Substitutions in a minibinder for pyridoxamine 5'-phosphate oxidase

The target is pyridoxamine 5'-phosphate oxidase from the Terrabacteria group.

Target sequence: MGGRSNYSQGELNESDLHPDPSTQLQRWIDAAIAANLPEPLAAALATADAGGAPSVRMVLIRGIGSDGIRFYTNHESRKGRDLAANPRAAISTWWPGLERQVRCSGPVRRLTPVESADYFASRPRESQLGARASRQGEPIAARADLEAALAAESAAHPVDAPVPLPDFWGGYLITPDRWEFWQGRPNRLHDRFEYLPHAGSWEIRRLQP

Starting binder sequence: GGELTEEERKAVERLLKYIKRVAEKYEDVSKEDVKRAYQAVEEAVEEYAGSEEFKEKKEKLVSKVRNILLN

All structures and binding outcomes here come from computation, and none is a measurement.

Round 1. Is the binder with R66V and N71G a weaker or stronger partner for the target than its parent, the starting design?

Result: Weaker, the prediction suggests. In helix 3, binder R66 lies against target Q26, D30 and I33 and forms a salt bridge with D30, while N71 only grazes the target. Valine cannot keep that bridge, a plausible cost, but the variant has no reliable bound structure and either substitution could be responsible. The parent stays.

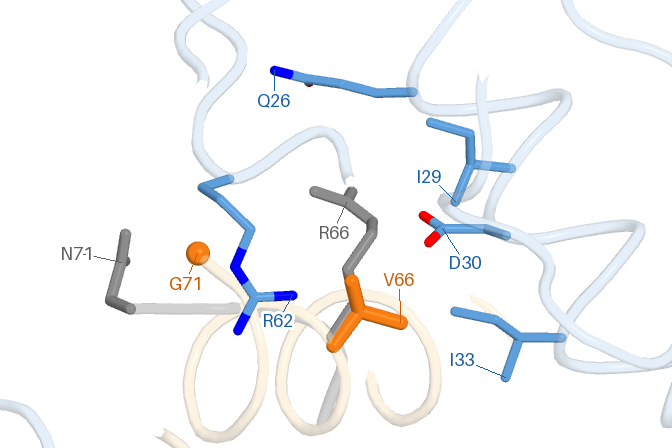
R66V and N71G are overlaid on the parent's pose near target Q26, D30, I33 and R62, with old side chains gray, new ones orange and target residues blue. In every panel, a dashed line is a polar contact in that particular model; the discussion ignores those that don't recur across predictions.

Round 2. Would you expect K25R with L70F to help this binder engage the target?

Result: Yes, the pair is predicted to help. Binder R25 brushes target E39, where lysine had no lasting contact, and binder F70 rests on target L41 and R62, as leucine did. The larger ring may cover that patch more fully, though the two effects cannot be separated. Both substitutions carry forward.

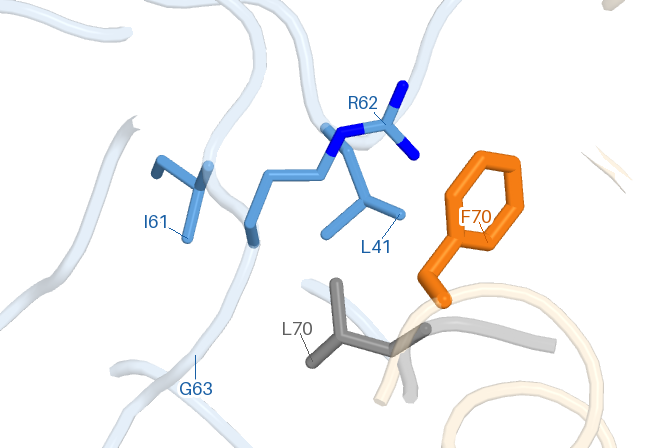
L70F is shown beside target L41, I61, R62 and G63.

Round 3. Could V62M with S63G cost the binder some of its grip on the target?

Result: Yes, the predicted grip loosens greatly. In the parent's helix 3, V62 sits against target D30 and I33, and binder S63 just reaches that aspartate. The variant cannot be placed with confidence; methionine may crowd the site, or glycine may destabilize the helix. Neither is kept.

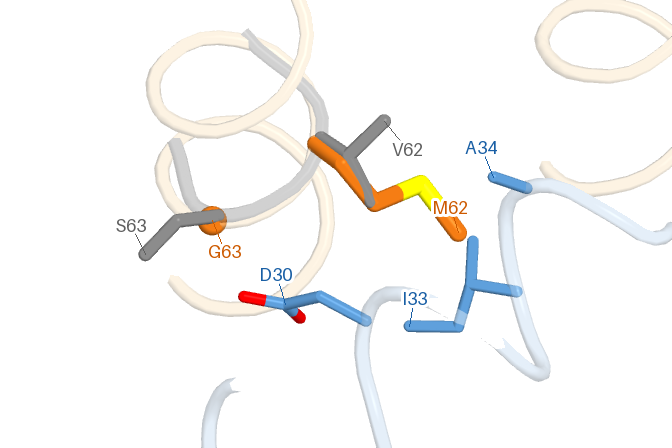
V62M and S63G are overlaid on the parent's pose near target D30, I33 and A34.

Round 4. Following R14K, how does the binder compare with the parent?

Result: It is predicted to bind comparably. Binder R14, in helix 1, hydrogen-bonds to the backbone of target A34 and leans on A35 and N36. Lysine retains only the N36 contact, suggesting that the others add little. The parent keeps arginine.

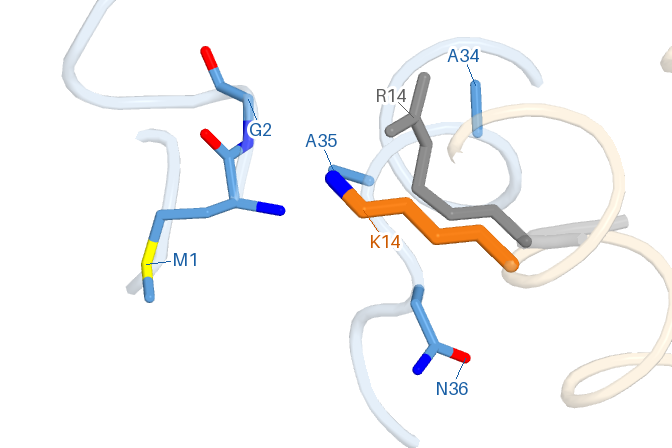
R14K is shown with target residues including A34, A35 and N36.

Round 5. Is this a worse binder than the parent after K17R?

Result: No, its computed binding is about the same. At this helix 1 position, either positive side chain merely skims target N36, so the interface hardly changes. The substitution is not adopted.

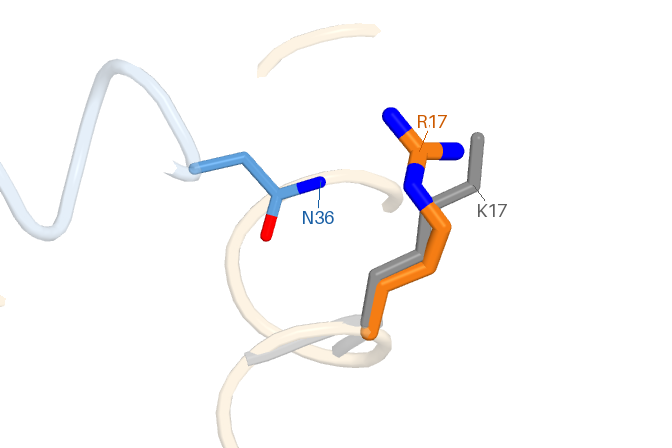
K17R is shown next to target N36.

Round 6. Is the variant with E27V and V62W a weaker or stronger partner for the target?

Result: Far weaker, according to the prediction, and no dependable bound structure emerges. Binder loop residue E27 hydrogen-bonds to target S127 through its backbone, which valine could also do. Forcing bulky tryptophan against target D30 and I33 therefore seems the likelier problem, though it is not tested alone. Both are dropped.

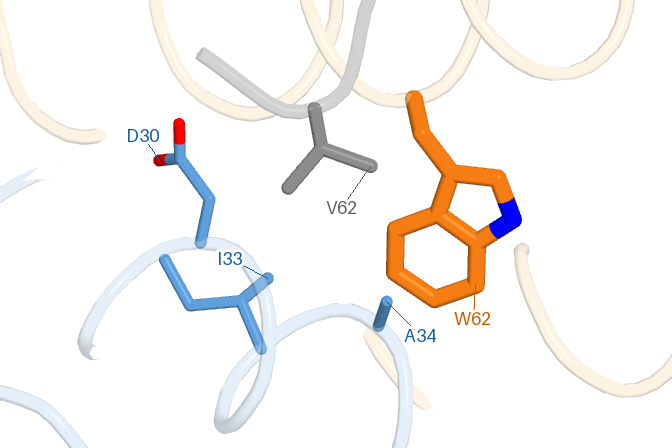
V62W is shown with target D30, I33 and A34.

Round 7. Would you expect R14G with R21L to help the binder engage the target?

Result: No, the pair is expected to hinder engagement severely. Binder R21, in helix 1, hydrogen-bonds to target N36 and the L37 backbone, which a leucine side chain cannot do. Glycine removes the binder side chain reaching target A34 and may also loosen the helix. Either could matter, and the variant's placement is uncertain. The parent stands.

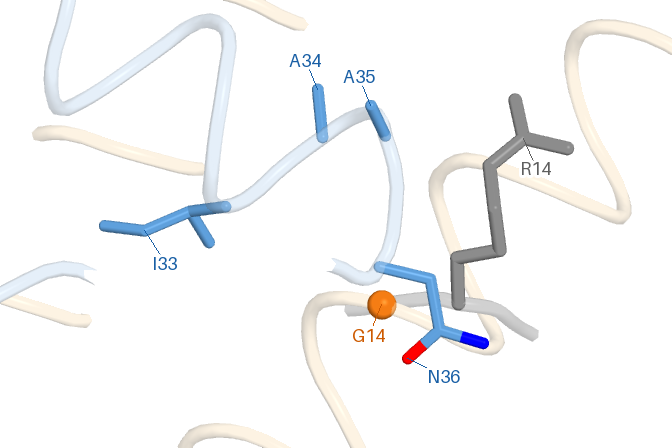
R14G is shown with target I33, A34, A35 and N36.

Round 8. Could Y18F cost the binder some of its grip?

Result: No, the modelled grip tightens. Both rings reach from helix 1 to target I33 and P40, and these nonpolar neighbors may prefer a ring without a hydroxyl. Elsewhere, binder R21 gains a hydrogen bond to the target N36 backbone and binder R66 settles against target D30, while binder D28 loses its backbone bond to target S127. This variant becomes the parent.

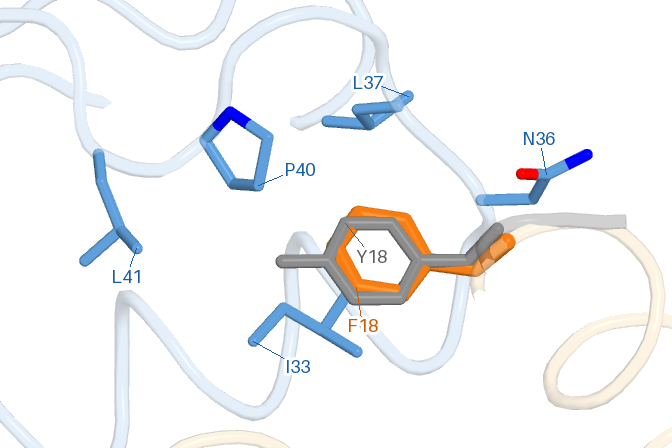
Y18F is shown among target I33, N36, L37, P40 and L41.

Round 9. Following F70D, how does binding compare with the parent's?

Result: It is predicted to be much worse, with no trustworthy bound arrangement. Binder F70, in helix 3, covers target L41. A short, charged aspartate probably gives up that hydrophobic contact and is costly to bury. Phenylalanine stays.

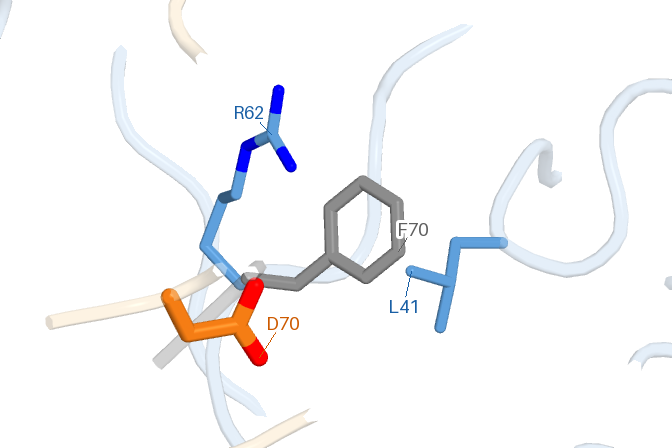
F70D is overlaid on the parent's pose beside target L41 and R62.

Round 10. Is this a worse binder than the parent after K58F and N67D?

Result: No, it is computed to bind better. Neither helix 3 position has a steady target contact in the parent; afterward, F58 grazes target A34 and binder D67 still has none. Binder F18 and V62 gain contacts with target N36 and A34, respectively, but these small shifts do not clearly explain the improvement. Both substitutions are kept.

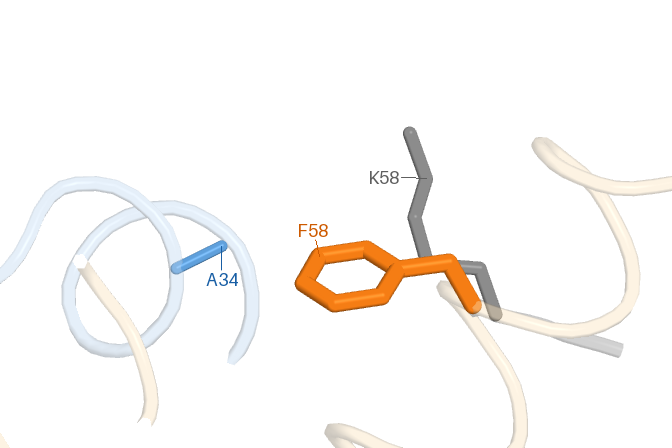
K58F is shown near target A34.

Round 11. Is the variant with F18W and R21H a weaker or stronger partner for the target?

Result: Much weaker, by prediction. Binder W18 still meets target I33 and P40 but loses N36. Binder H21 hydrogen-bonds to target E39 in place of arginine's bonds to target N36 and L37. Losing that hold on the target loop is a plausible cause, with each substitution's share unknown. The parent is unchanged.

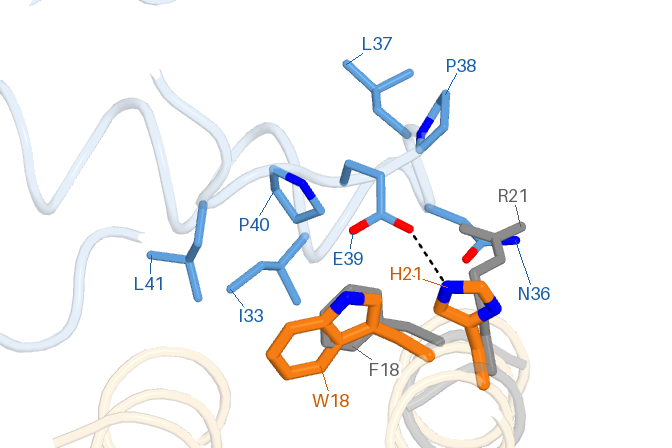
F18W and R21H are shown with target I33 and the stretch from N36 to L41.

Round 12. Would you expect R14Y with F70Y to help the binder engage the target?

Result: No, predicted engagement falls sharply. Binder Y14 rests on target A35 and N36 without arginine's bond to A34, while binder Y70 keeps target L41 but loses R62. The hydroxyl at binder position 70 may be awkward to bury, although either substitution could be at fault. A new salt bridge from binder R25 to target E39 does not compensate, and the pair is dropped.

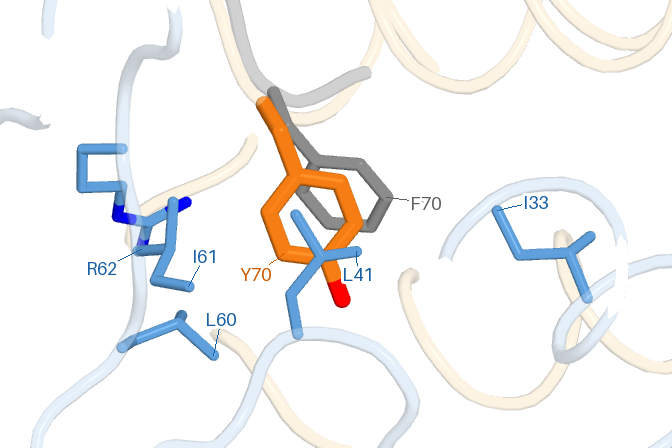
F70Y is shown with target I33, L41, L60, I61 and R62.

Round 13. Could F18M with D28T cost the binder some of its grip?

Result: Yes, the computed grip loosens greatly, leaving the bound position uncertain. Flexible methionine replaces the ring lying on target I33, N36 and P40. In the binder loop, neutral threonine cannot reproduce the salt bridge from D28 to target R62. Either loss could explain the decline, and neither substitution is retained.

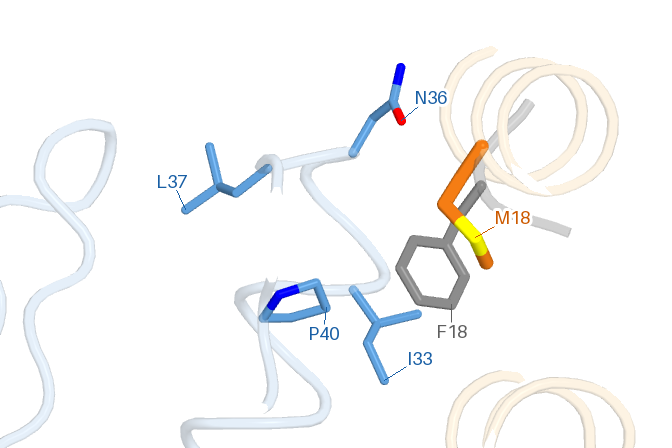
F18M is shown with target I33, N36, L37 and P40.

Round 14. Following N71F, how does the binder compare with the parent?

Result: It is predicted to bind better. Asparagine at the binder's C-terminus only brushes target R62, G63 and R123, whereas phenylalanine nestles against target L41, I61, R62, G63 and I64. The ring probably buries surface that the small polar side chain leaves open. Binder S63 also gains a hydrogen bond to target D30. N71F carries forward.

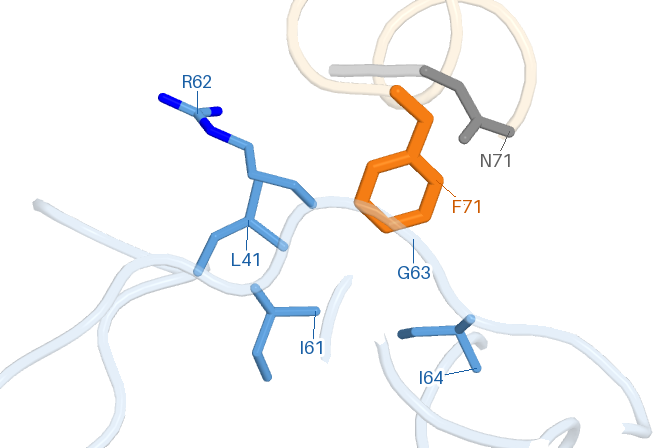
N71F is shown with target L41, I61, R62, G63 and I64.

Round 15. Is this a worse binder than the parent after S63R and F70L?

Result: Yes, its predicted binding is worse. Binder R63 replaces a hydrogen bond to target D30 with a salt bridge. Binder L70 keeps target L41, adds I33 and bonds through its own backbone to target R62. These contacts alone do not explain the decline, though binder E27 and R66 lose contacts with target S127 and Q26, respectively. The parent stays.

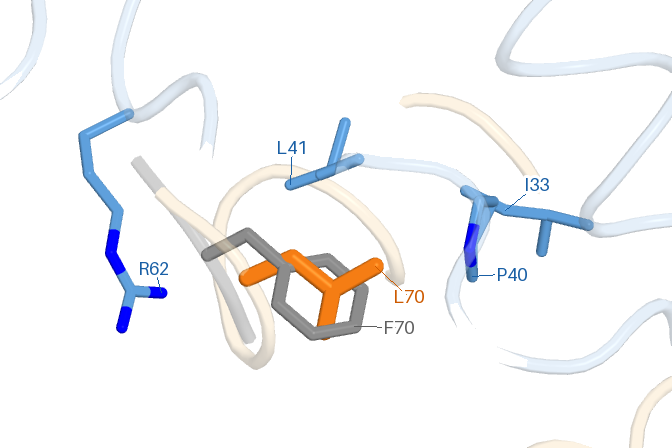
F70L is shown with target I33, P40, L41 and R62.

The best design comes from round 14 and carries Y18F, K25R, K58F, N67D, L70F and N71F. It is predicted to bind far better than the start, with a confidently modelled interface.

Final binder sequence: GGELTEEERKAVERLLKFIKRVAERYEDVSKEDVKRAYQAVEEAVEEYAGSEEFKEKFEKLVSKVRDILFF

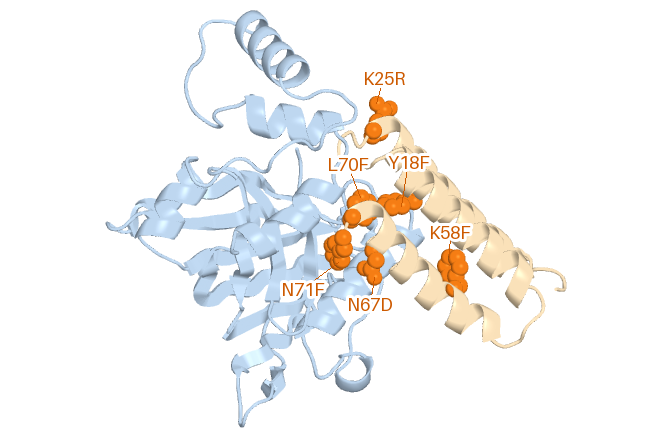
The final complex shows the target in pale blue, the binder in pale orange and side chains that differ from the start as orange spheres.

For this target, the predictions favor phenylalanine at three binder positions: 18 against target I33 and P40, 70 against target L41, and 71 against target L41 and I61 through I64. The gains at 18 and 71 come from single substitutions, so their evidence is clearest. Compact binder V62 appears to suit the target helix at D30 and I33.

Around these, the predictions favor keeping polar partners: binder R21 for target N36 and L37, binder D28 for target R62, and binder R66 for target D30. Binder positions 14 and 17 accept either lysine or arginine. The clearest thing to avoid is aspartate at binder position 70. Larger side chains at binder position 62, tryptophan or methionine at 18, tyrosine at 70 and glycine within the helices also look unfavorable, although those warnings, like the case for the polar partners, rest on paired substitutions.